A binder for this site on a PqqD family protein from Sphingomonadaceae faces a mixed surface: hydrophobic side chains, acidic groups that are costly to strip of water, and strands with backbone hydrogen bonds to satisfy. The binder here is a nanobody, numbered sequentially along its chain and not by an antibody scheme. Every structure is a model, and every statement about binding is a prediction drawn from the modelled interface, not a measurement.

Target sequence: MSELKLDSIVRRNPEMVSADMDGEMVMMSIEDSAYYGLNAVGSNLWEAMEEPVSVTALCDHVTRNFDIDLATCQSDVMELLTDLRERNLVQLAG

Starting nanobody: EVQLVESGGGLVQAGGSLRLSCAASGFSVSLANTYWYRQAPGKEREWVAAILIFGRTYYADSVKGRFTISRDNSKNTVYLQMNSLKPEDTAVYYCNVDLLIAPPGENDYWGQGTQVTVSS

In the starting model, the binder's CDR1 lies against the helix carrying target E79, L80 and D83. CDR2 reaches the helices and the loop around target D67, while CDR3 runs along target Y35 to N39. Each mutant adds one substitution to the current lead, initially this starting design.

With L to P at position 52, predicted binding improves greatly, and the mutant becomes the current lead. Neither residue holds a steady contact with the target, so contacts do not explain the gain. Proline restricts the backbone and may pre-shape CDR2, including nearby binder F54.

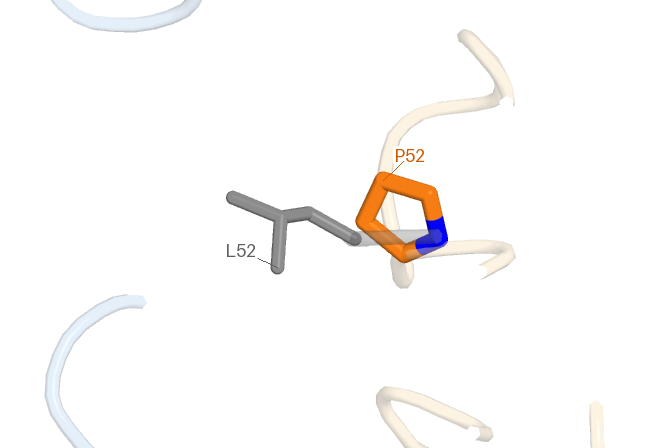
L to P at position 52, with no target residue near enough to draw; close-ups show old side chains gray, new ones orange and target residues blue. Each close-up shows one of several predicted models, with close polar atoms joined by dashes; the text counts only contacts that most of the models share.

D to L at position 98, compared with the current lead, produces much looser predicted binding. In CDR3, D98 rests against target N39 and shares a hydrogen bond with it involving backbone. The mutant cannot be placed reliably, so its contacts are unknown, but leucine plausibly suits this polar spot poorly.

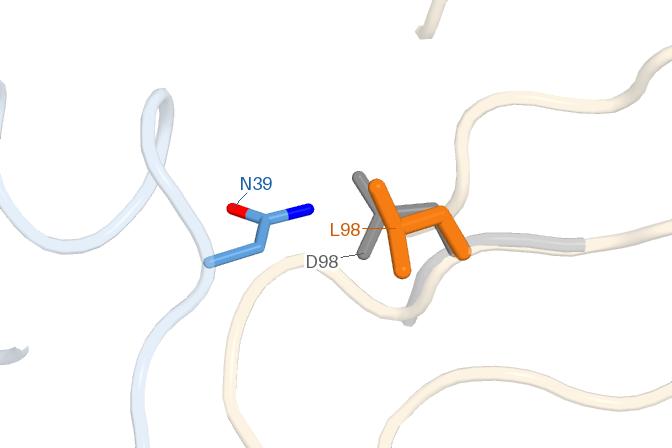
D to L at position 98 near target N39, overlaid on the earlier pose.

Carrying I to S at position 101, the binder forms a predicted interaction far weaker than the current lead's. This CDR3 isoleucine lies against target strand residues Y36 and L38. Again no dependable pose emerges; serine is probably too small and polar to cover that hydrophobic patch.

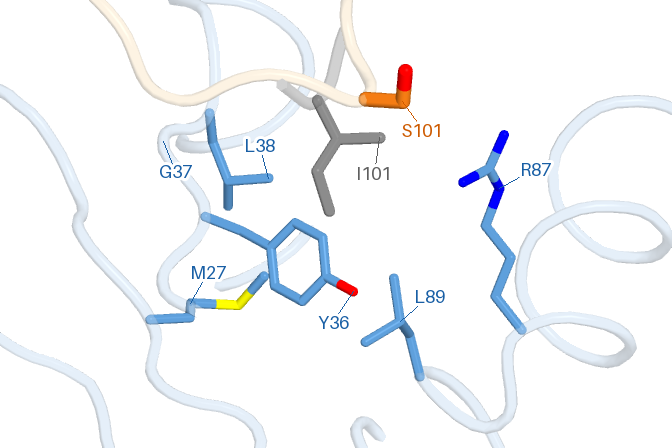
I to S at position 101 near target Y36, L38 and R87, overlaid on the earlier pose.

N to S at position 33 makes predicted binding weaker. In CDR1, N33 only grazes target N39 and V41. Serine keeps no steady contact, and binder L100 loses its contact with V41, suggesting that asparagine helps position CDR3.

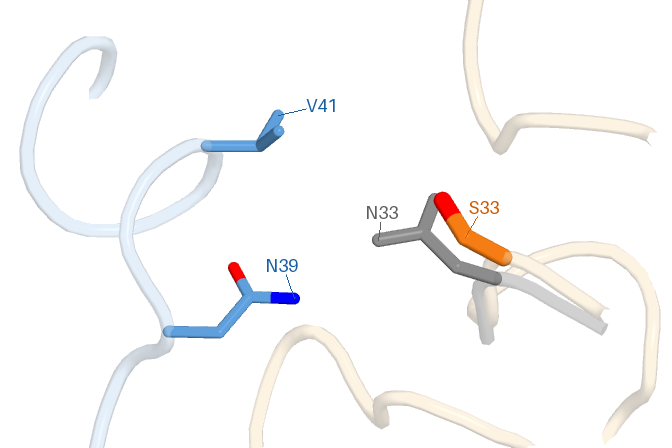
N to S at position 33, beside target N39 and V41.

Once A to G at position 102 is made, the binder is expected to grip about as tightly as the current lead, which keeps its alanine. Both residues form a backbone-to-backbone hydrogen bond between CDR3 and target G37. That bond needs no side chain, so the methyl group appears dispensable.

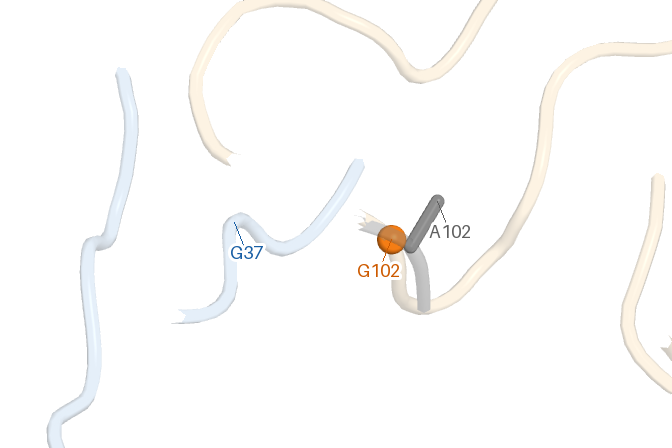
A to G at position 102, beside target G37.

With N to H at position 107, predicted binding improves, and this mutant is the new current lead. In CDR3, N107 hydrogen bonds to the backbone of target G37. Histidine instead bonds to target E24 and lies against E24, G37, L38 and N39. Its ring likely helps by offering the carboxylate a hydrogen bond donor while covering more surface.

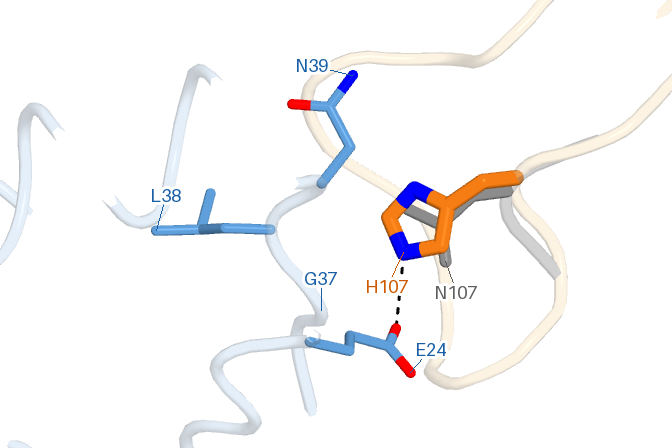
N to H at position 107, with target E24, G37, L38 and N39.

L to T at position 100 produces looser predicted binding than the current lead. Both CDR3 residues bond backbone to backbone with target N39, but leucine also reaches helical V41, G42 and L80, whereas threonine touches just N39. Contacts shift elsewhere too: binder F54 loses target L80, and binder I101 trades target Y36 for L84. The shorter, more polar side chain seems to leave the hydrophobic surface underfilled.

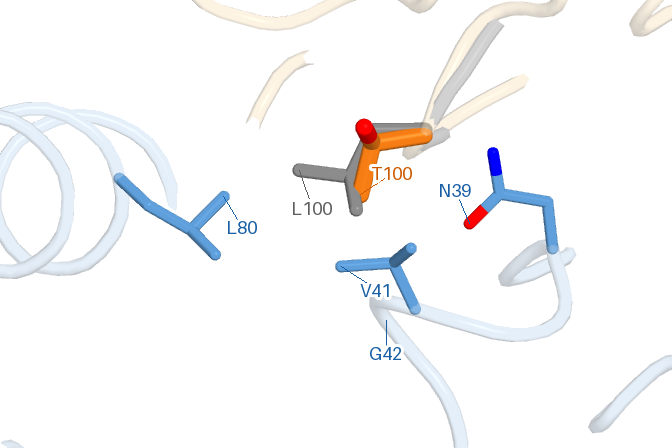
L to T at position 100, with target N39, V41, G42 and L80.

Carrying F to G at position 54, the binder is predicted to interact far more weakly. The CDR2 phenyl ring fills a largely hydrophobic pocket formed by target V41, L45, V62, F66, I68, D76, V77 and L80. Glycine merely brushes I68, T72 and D76, and binder R56 loses its backbone bond to target D67. A new salt bridge from binder R71 to target D76 apparently cannot make up for the empty pocket.

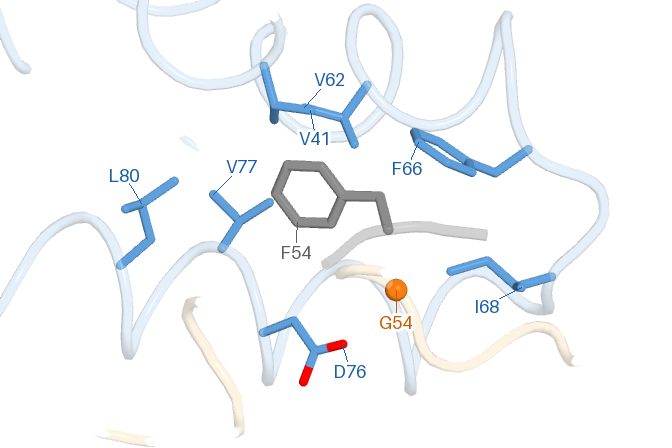
F to G at position 54, among target V41, V62, F66, I68, V77 and L80.

H to D at position 107 makes predicted binding much weaker. Histidine's hydrogen bond to target E24 gives way to two negative charges close together, which presumably repel. The rest of CDR3 also loosens: binder G105 loses its bond to E24, and binder D98 and P104 no longer rest against target N39 and V26, respectively.

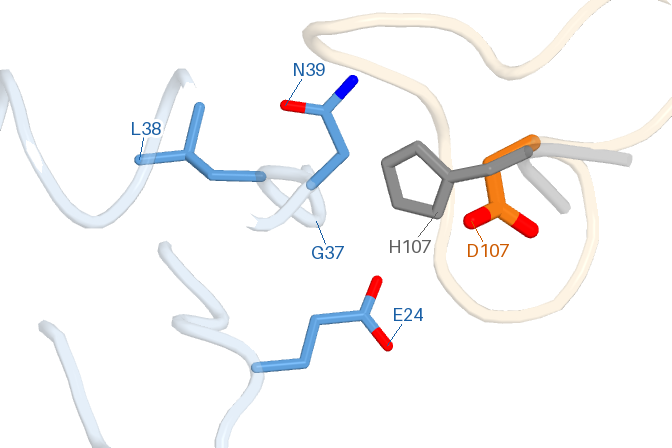
H to D at position 107, with target E24, G37, L38 and N39.

Once A to L at position 102 is made, the binder is expected to grip much more loosely. The backbone bond to target G37 survives, and leucine now presses against that residue. However, binder I101 exchanges target L38 for L84, and binder P104 leaves target V26 and Y36. The added bulk seems to lever CDR3 out of place.

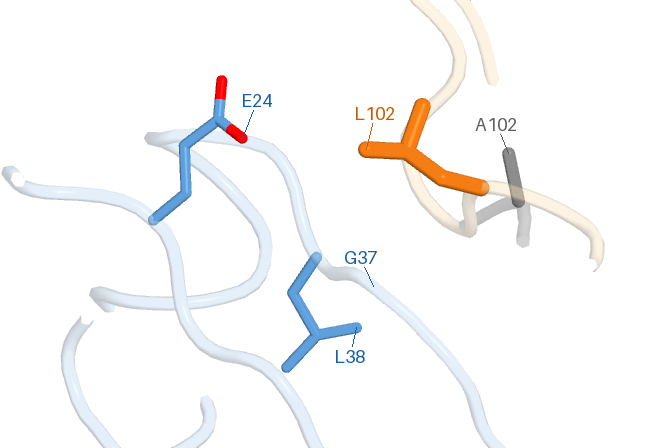
A to L at position 102, with target E24, G37 and L38.

With S to G at position 28, predicted binding is essentially unaffected, and the current lead stays. This CDR1 serine only skims target E79 in the lead's model, and glycine has no lasting contact. So marginal an interaction probably contributes little.

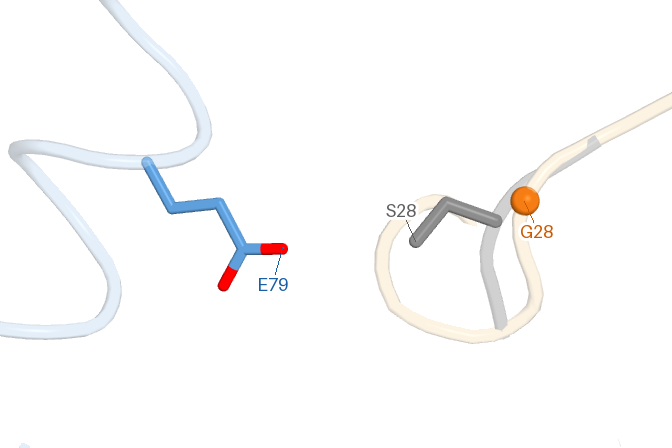
S to G at position 28, beside target E79.

A to S at position 102, set against the current lead, produces looser predicted binding. The backbone bond to target G37 remains, and the contacts show no clear cause. Even a hydroxyl may be awkward in this close space, especially without a hydrogen bonding partner.

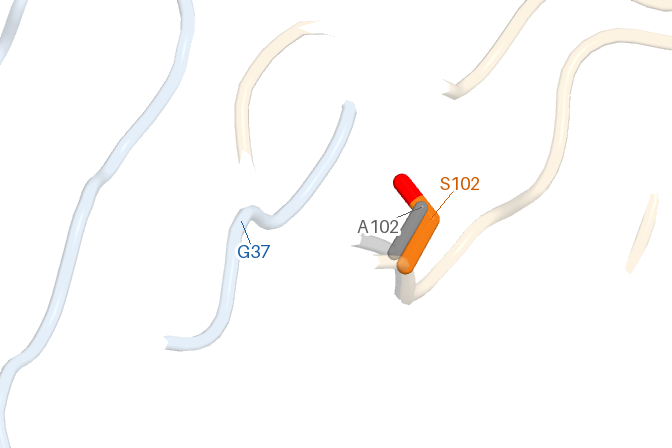
A to S at position 102, beside target G37.

Carrying A to I at position 102, the binder forms a far weaker predicted interaction. Isoleucine keeps the backbone bond and adds contact with target G37, L38 and N39. Although binder I101 gains target L84 and L89, it loses L38, while binder L100 and P104 lose target V41 and V26, respectively. As with leucine, extra contact here appears to come at the neighbors' expense.

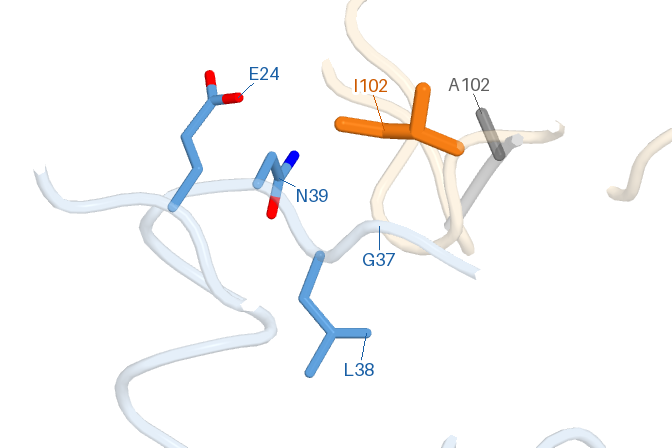
A to I at position 102, with target E24, G37, L38 and N39.

Y to Q at position 58 makes predicted binding stronger, and the mutant takes over as the current lead. The CDR2 tyrosine has only glancing contact with target D67, and glutamine has no steady contact at all. No new interaction accounts for the gain, which may be indirect.

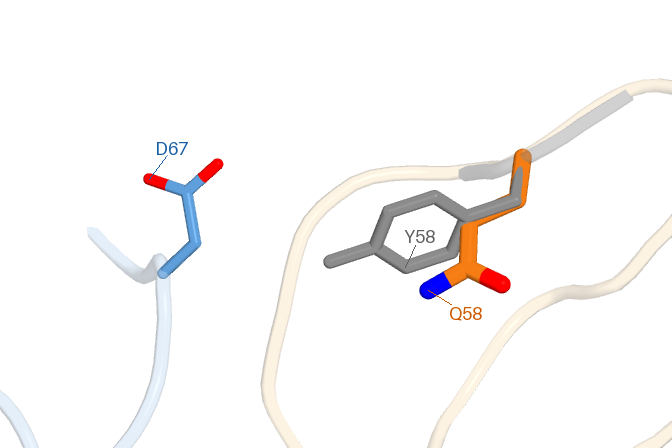
Y to Q at position 58, near target D67.

Once F to G at position 54 is made in this newer lead, the binder is again expected to grip far more loosely. Glycine forms a backbone hydrogen bond with target D76, and the salt bridge from binder R71 to D76 reappears. The ring's pocket contacts vanish, as does the backbone bond between binder R56 and target D67. Polar additions at the rim seem a poor replacement for hydrophobic burial.

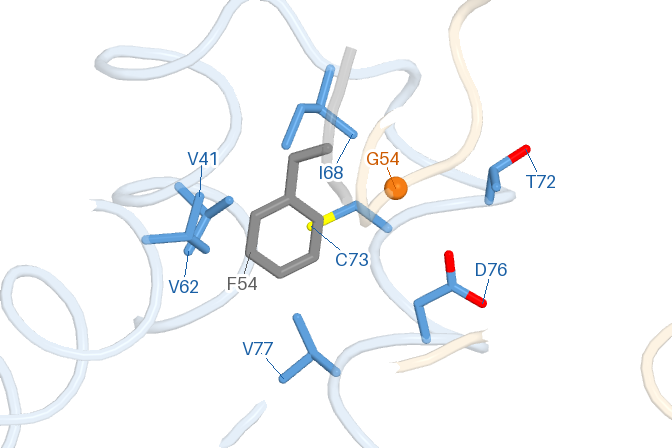
F to G at position 54, among target V41, V62, I68, D76 and V77.

With N to I at position 33, predicted binding suffers. Both residues touch target N39 and V41 only lightly, leaving the drop unexplained by contacts. Since serine also fares worse, asparagine's particular shape and amide may support the binder's own loops.

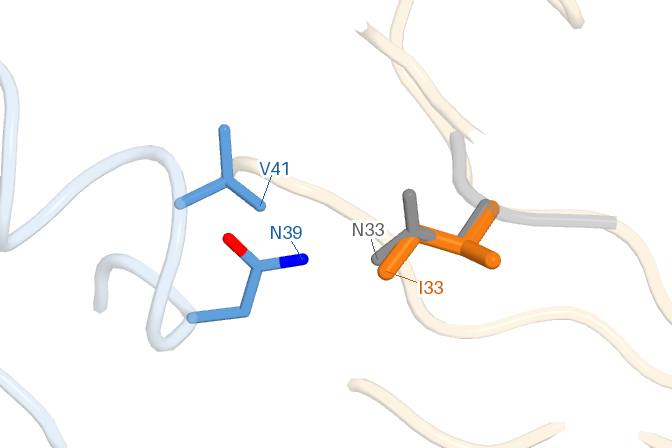
N to I at position 33, beside target N39 and V41.

P to V at position 103 produces roughly equivalent predicted binding, so the current lead is retained. This CDR3 proline grazes target E24, Y35 and G37, and valine grazes only E24. Neither these faint contacts nor proline's rigidity appears essential.

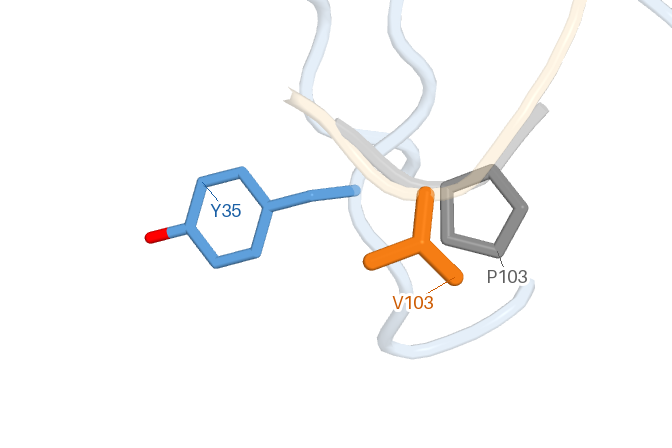
P to V at position 103, beside target Y35.

Carrying H to Q at position 107, the binder forms a weaker predicted interaction than the current lead. Glutamine still lies against target G37 and L38 but loses N39. Like the original asparagine, it bonds to the G37 backbone instead of E24, supporting the inference that histidine's advantage comes from engaging that carboxylate.

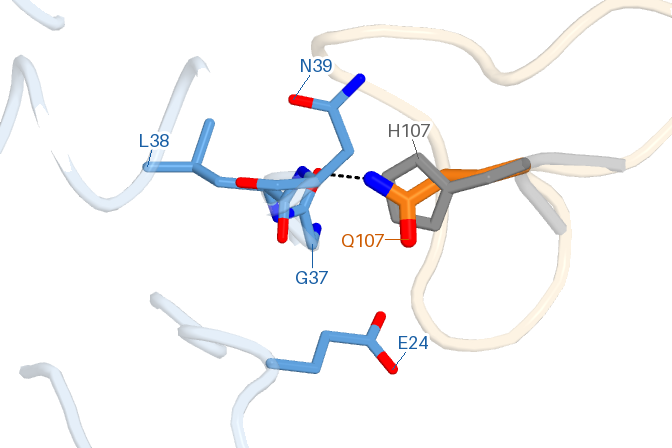
H to Q at position 107, with target E24, G37, L38 and N39.

L to G at position 31 makes predicted binding weaker. The CDR1 leucine rests on target L80 and D83, whereas glycine retains only a faint touch on L80. The likely cost is lost nonpolar cover over this helix.

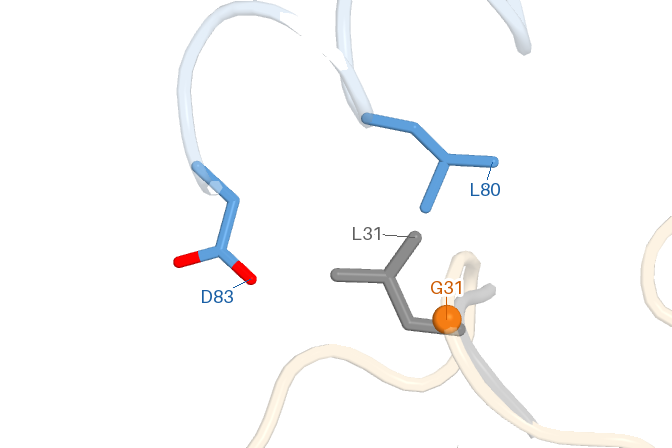
L to G at position 31, with target L80 and D83.

The best design overall carries L to P at position 52, Y to Q at position 58 and N to H at position 107. It is predicted to bind far better than the start, with moderate confidence in the modelled interface.

Final nanobody: EVQLVESGGGLVQAGGSLRLSCAASGFSVSLANTYWYRQAPGKEREWVAAIPIFGRTQYADSVKGRFTISRDNSKNTVYLQMNSLKPEDTAVYYCNVDLLIAPPGEHDYWGQGTQVTVSS

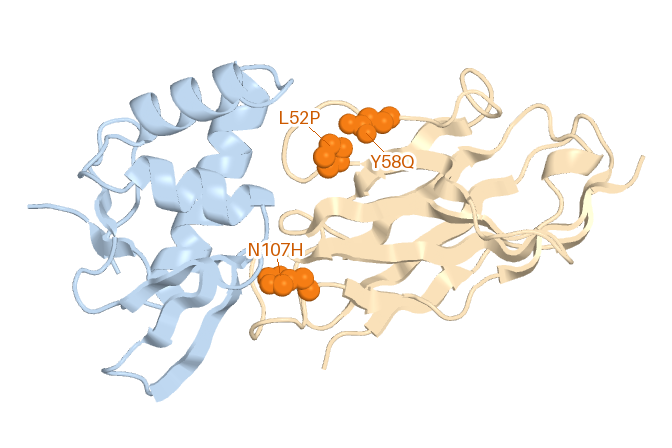
The final complex, with the target pale blue, the binder pale orange and side chains that differ from the start as orange spheres.

For this target, the predictions favor a large hydrophobic side chain such as binder F54 in the pocket around target V41, F66, I68 and L80. They also favor aliphatic residues at binder positions 31, 100 and 101, covering target L80, V41, Y36 and L38. CDR3 does best with its backbone bonded to target G37 and N39, aspartate at 98, alanine or glycine at 102, and histidine at 107 facing target E24. Binder R56 pairs with target D67 in the final model, though no substitution tests it.

At or beyond the edge of the interface, the models prefer N33, P52 and Q58 in the binder, and tolerate the changes tried at 28 and 103. They disfavor shrinking the hydrophobic anchors, placing anything larger than alanine at 102, and bringing a negative charge up to target E24.